User: What chemical problem does this site on the IS2 transposase TnpB from Planctomycetia pose for a binder?

Model: It is a largely helical surface where acidic side chains lie beside nonpolar ones. A binder has to cover the greasy parts without burying charges that have no partner. The structures and outcomes here are computed, with each effect drawn from a comparison of predicted interfaces, and none is measured.

User: Here is the target: MHGTQLKWLSIVDEHTRECLTLKCDRSITSEDVIDTLAELFAMRGVPAHIRSDNGPEFTANAIQRWLEQLDVGVLYIEPGSPWQNGYAESFHSRLRDEFLAVEEFETMVAARKLTAAWRDDYNHYRPHSSLGYQTPAEYAASSPHSAPELASATPQQAPPLRGGCQINQPVPS

And the starting design, an 81-residue minibinder: NPSPQFQALQLLLARQLPRARRAAAASGSEELREILEEMEELKDKIEENEEDEEMRDFYKRQFMRKYREFMRILEEAEEAQ

Each round is compared with the reference, the best design so far. Pick the right word for the Q7->L + L11->K variant's predicted binding: stronger or weaker?

Model: Stronger, so it becomes the reference. Both swaps are in the binder's first helix. Q7 only grazes target L70, whereas L7 packs against Q69 and L70. Position 11 moves from target L70 to I34, A38 and W66, probably using lysine's long hydrocarbon stem. The swaps come together, so neither can claim the credit.

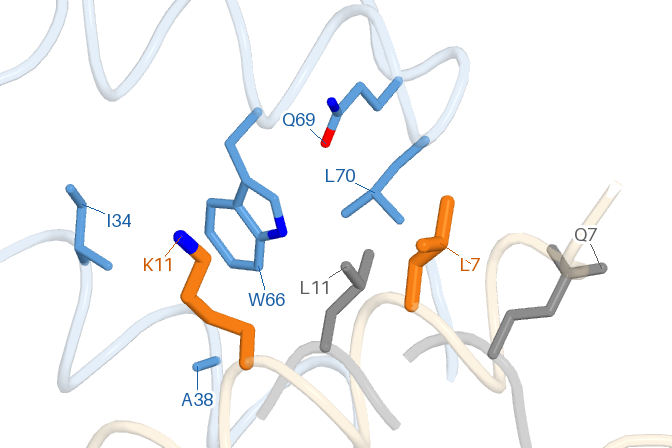
Q7->L + L11->K near target I34, A38, W66, Q69 and L70, with old side chains gray, new ones orange and target residues blue. Dashes in these pictures mark polar contacts in a single prediction; the text goes by what most predictions agree on, which may be fewer bonds.

User: Is L9->S harmful or helpful to the modelled complex?

Model: Very harmful, and the reference stands. L9, in the first helix, rests on target A42. With serine, the prediction finds no reliable placement for the binder. A small polar group presumably cannot replace leucine's nonpolar contact.

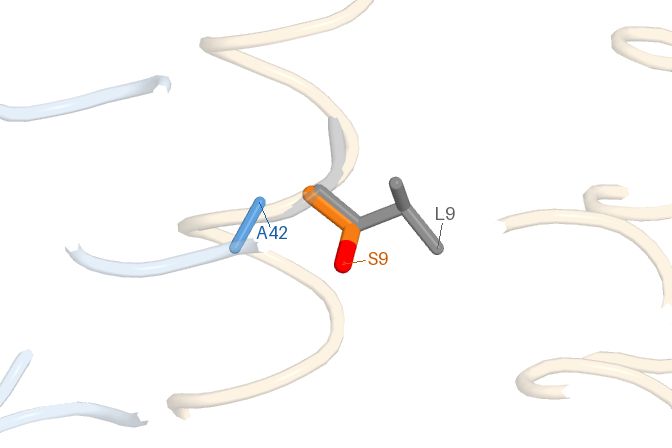
L9->S beside target A42, with the variant laid onto the earlier design's pose.

User: I'd welcome your opinion on whether K11->Y pushes the predicted affinity up or down.

Model: Up, and we keep it. Tyrosine retains lysine's contacts with target I34, A38 and W66, and adds packing and a hydrogen bond to D35. A broad ring with a polar tip seems to suit a nonpolar patch bordered by an acid. The gain comes even though binder R19 loses its salt bridge to target D35, and binder K60 its hydrogen bond to the backbone of target A42.

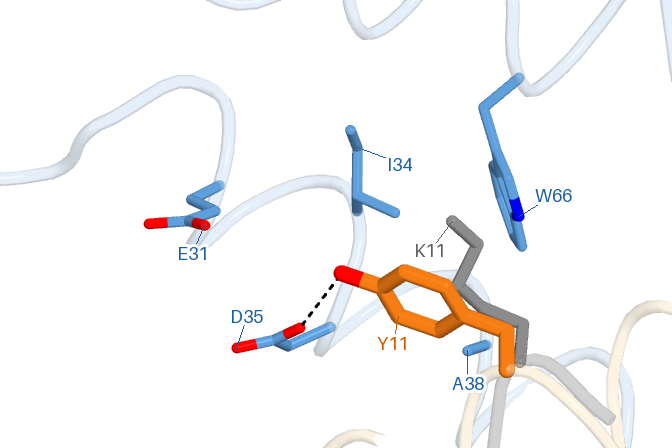
K11->Y among target E31, I34, D35, A38 and W66.

User: Is K43->E + M71->R predicted to bind more strongly or more weakly?

Model: More strongly, and both swaps carry forward. Position 43, in the binder's second helix, has no lasting target contact before or after. In the third helix, M71 has none either, but R71 forms a salt bridge with target E39. Binder R19 and K60 regain their lost bonds, while Y11 lets go of target D35. The new bridge may help, but this pair of swaps cannot establish that.

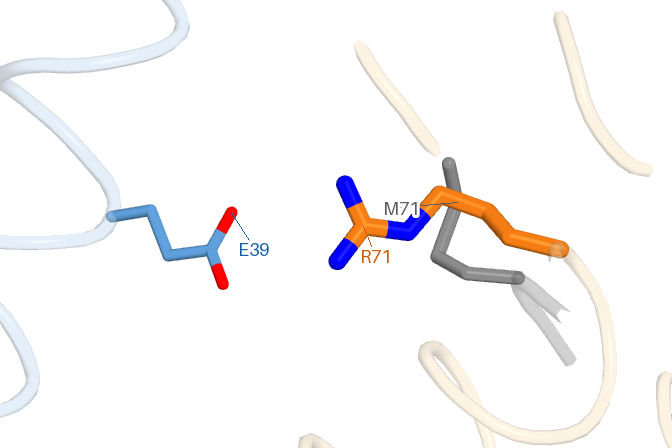
M71->R near target E39, with the old binder laid onto the new pose.

User: Does Q5->D harm or help the predicted complex?

Model: It harms it, so Q5 stays. From the start of the first helix, glutamine hydrogen-bonds to the backbone of target F41 and A42 and packs on A42. Aspartate bonds to the backbone of target V46 instead, and binder L9 slips off A42. Glutamine's amide can donate hydrogen bonds to carbonyls near a helix end, which the shorter, charged aspartate cannot. That is the likely cost.

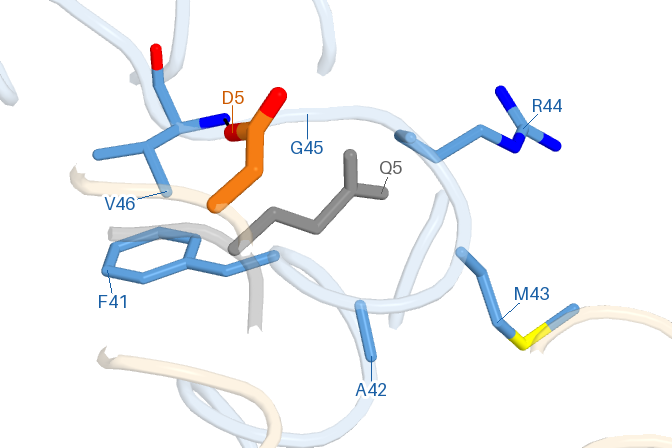
Q5->D beside target F41, A42, M43, R44, G45 and V46.

User: Would E75->A send the computed affinity up or down?

Model: Neither direction, it seems, and the reference keeps E75. This third-helix glutamate only brushes target V109 and R112, and alanine makes no consistent contact. There is apparently little here to lose.

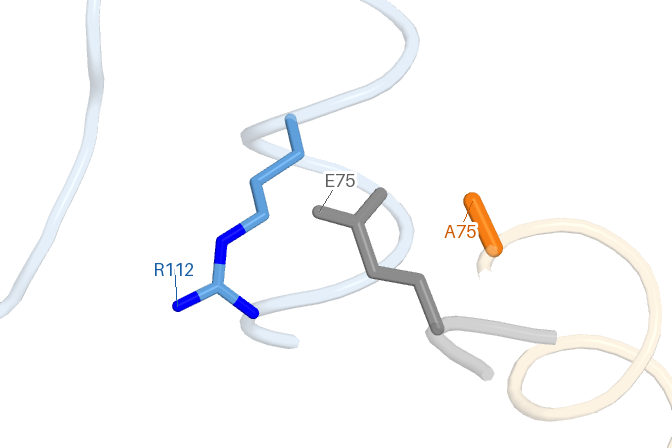
E75->A near target R112.

User: Stronger or weaker predicted binding for L9->H?

Model: Much weaker, so it is dropped. Histidine hardly reaches target A42, where leucine packs. Binder K60 also loses its hold on target A42 and M43, and binder R71 comes near a like charge, target K23. Taken with serine, this suggests that position 9 needs a nonpolar side chain to seat the binder.

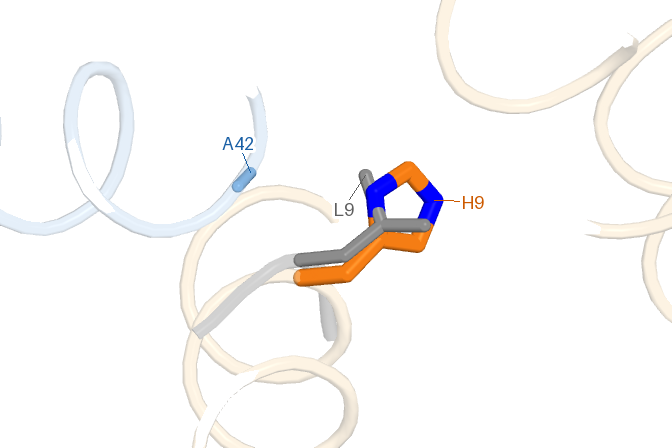
L9->H beside target A42.

User: Is R71->P expected to be harmful or helpful?

Model: Harmful, and R71 remains. Proline gives up the salt bridge to target E39. Elsewhere, binder R19 loses its bridge to target D35, and binder K60 stops packing on target A42 and M43. Proline lacks the backbone NH that a helix needs, so disturbance of the third helix could be responsible.

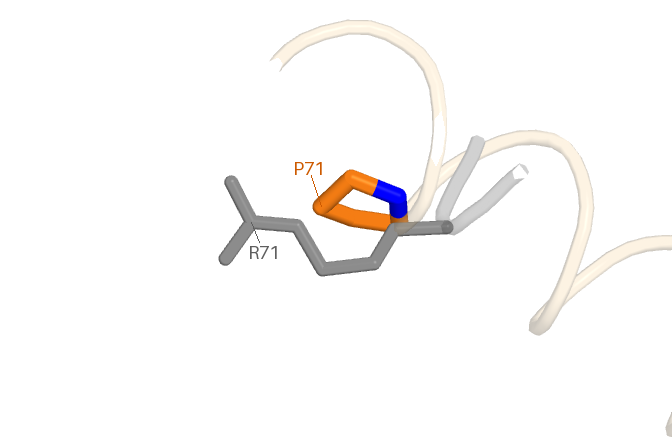
R71->P, with the old binder laid onto the new pose and no target residue near enough to draw.

User: What is your view of Y11->I: predicted affinity up or down?

Model: Sharply down, so we retain tyrosine. Y11 spans target I34, A38 and W66, but isoleucine reaches only W66. Being nonpolar is apparently not enough: a short side chain branched near the backbone cannot cover this patch.

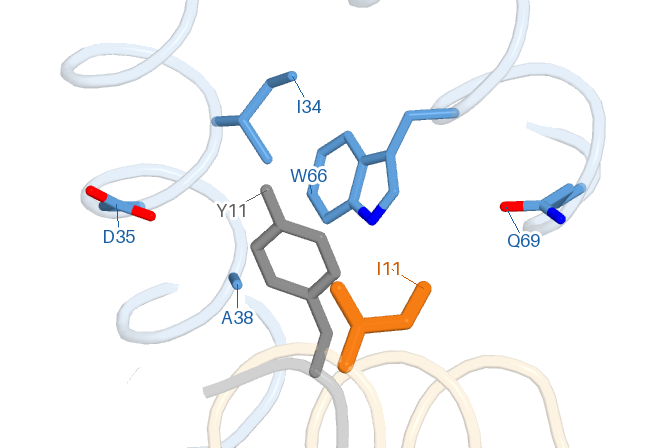
Y11->I among target I34, D35, A38, W66 and Q69.

User: Which word fits the modelled binding of L7->V + R15->H, stronger or weaker?

Model: Weaker, and neither swap is kept. V7 still packs on target L70, as leucine does. Further along the first helix, R15 has a salt bridge to target D35, while H15 finds no stable partner. Histidine is shorter and mostly uncharged, making the lost bridge a plausible cause, though valine may contribute.

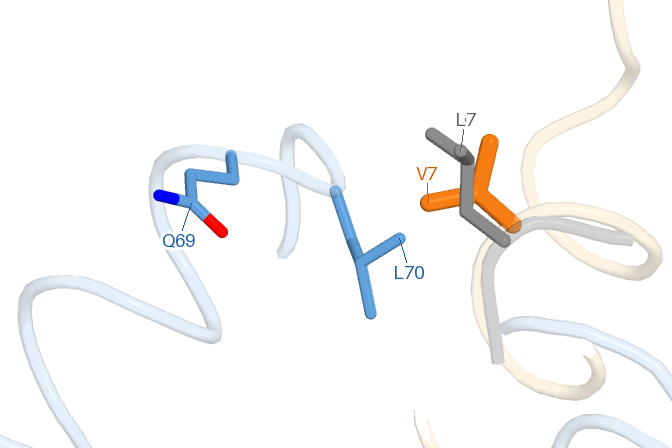
L7->V beside target Q69 and L70.

User: Is R71->I harmful or helpful in the predictions?

Model: Neither; roughly neutral, so the reference is unchanged. Isoleucine loses the bridge to target E39 and makes no lasting contact of its own. The bridge therefore looks dispensable, and proline's penalty more likely reflects its effect on the backbone. It also cautions against crediting that bridge for the earlier gain from K43->E + M71->R.

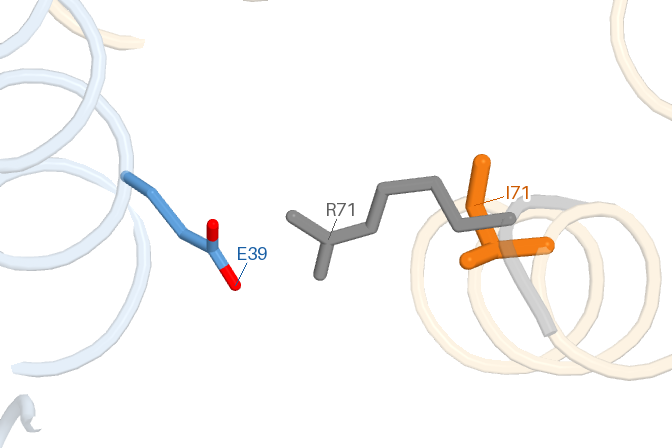
R71->I near target E39.

User: Does A8->L + Q16->L move the expected affinity up or down?

Model: Far down, and both first-helix swaps are discarded. A8 sits against target F41, while L8 touches A38, F41, A42 and L70. Position 16 merely trades a glancing contact with target D35 for one with E39. Despite leucine's wider contacts, binder P4 leaves target V46, and binder Q5 loses its bonds to the backbone of target F41 and A42. Bulk at position 8 may displace this end of the helix, although the pair leaves the blame uncertain.

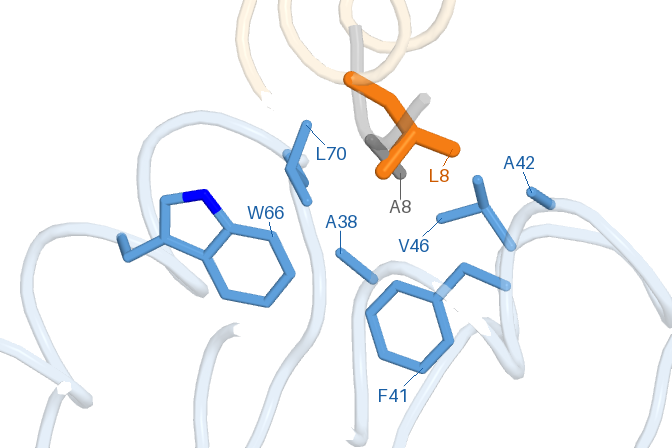
A8->L among target A38, F41, A42, V46, W66 and L70.

User: And for A8->Y, is predicted binding stronger or weaker?

Model: Much weaker, so alanine stays. In place of A8's close fit against target F41, tyrosine yields no dependable model of the complex. This swap comes alone, which supports the inference that position 8 has room only for something small.

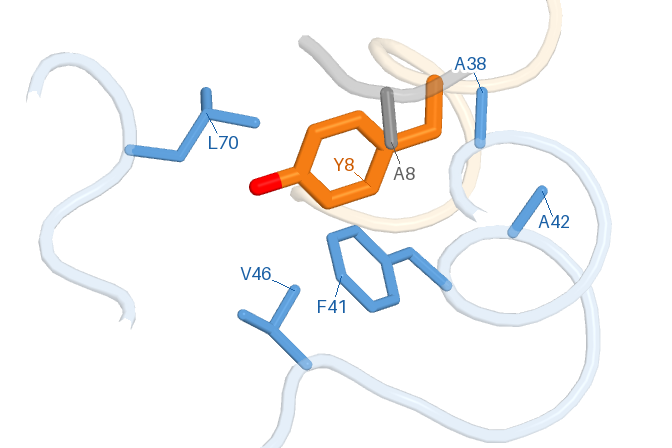
A8->Y among target A38, F41, A42, V46 and L70.

User: Would L12->F harm or help the computed complex?

Model: It helps, giving a new reference. In the first helix, L12 packs on target E39, and phenylalanine covers both A38 and E39. Binder Q5 also gains contact with target G45. The flat ring probably lies well across the small alanine and the glutamate's nonpolar stem.

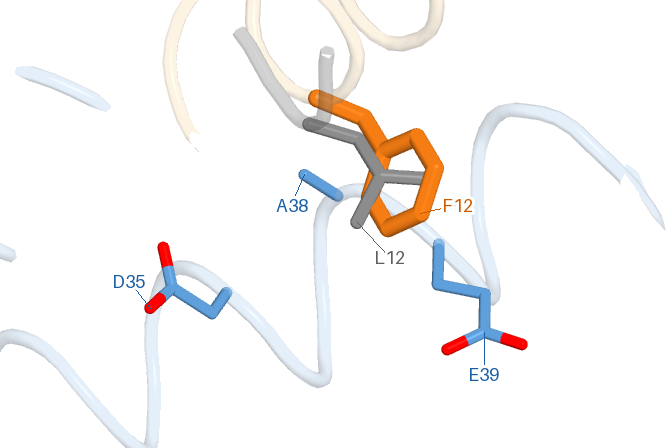
L12->F beside target D35, A38 and E39.

User: Do you expect Q5->V + Y11->V to push affinity up or down?

Model: Steeply down in the prediction, so the reference holds. V5 packs on target V46, but gives up glutamine's backbone hydrogen bonds to F41 and A42 and its packing on A42 and G45. V11 keeps target W66 while losing I34 and A38. Both losses echo earlier rounds, though their shares cannot be separated here.

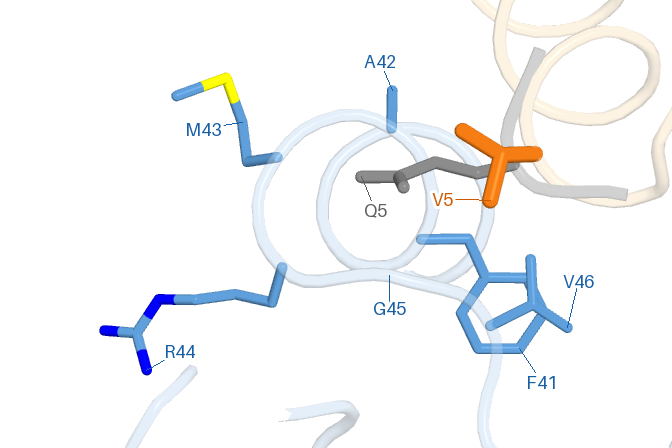
Q5->V beside target F41, A42, M43, R44, G45 and V46.

User: Which design comes out best overall?

Model: The one carrying Q7->L + L11->Y + L12->F + K43->E + M71->R. It is predicted to bind far better than the starting design, and its interface is modelled with confidence.

Its sequence is: NPSPQFLALQYFLARQLPRARRAAAASGSEELREILEEMEELEDKIEENEEDEEMRDFYKRQFMRKYREFRRILEEAEEAQ

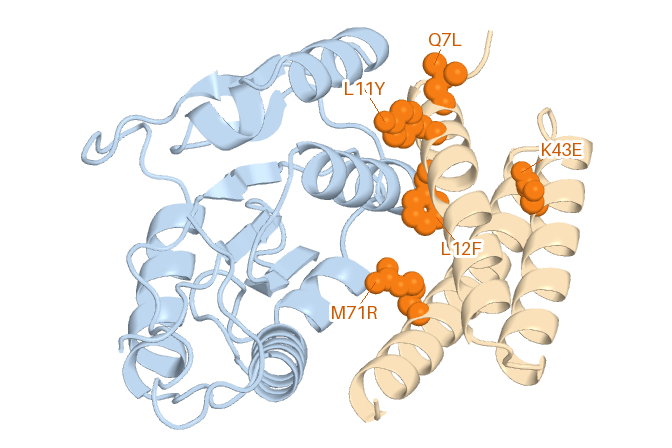
The whole final complex, with the target pale blue, the binder pale orange and side chains that differ from the start as orange spheres.

User: So what does this target want from a binder?

Model: The predictions favor an interface carried mainly by the binder's first helix. They favor glutamine at 5 for the backbone of target F41 and A42, a small residue at 8 against F41, and leucine at 9 on A42. Aromatic rings do best at 11, spanning target I34, A38 and W66, and at 12, over A38 and E39. Binder L7 covers target L70, and binder R15 and R19 pair with the acidic edge at target E31 and D35, though none of these is tested alone.

From the third helix, binder K60 and M64 add support around target E39, A42 and M43, while positions 71 and 75 can give up their charges at little predicted cost. The predictions argue against aspartate at 5, bulk at 8, polar residues at 9, short branched side chains at 11 and proline at 71.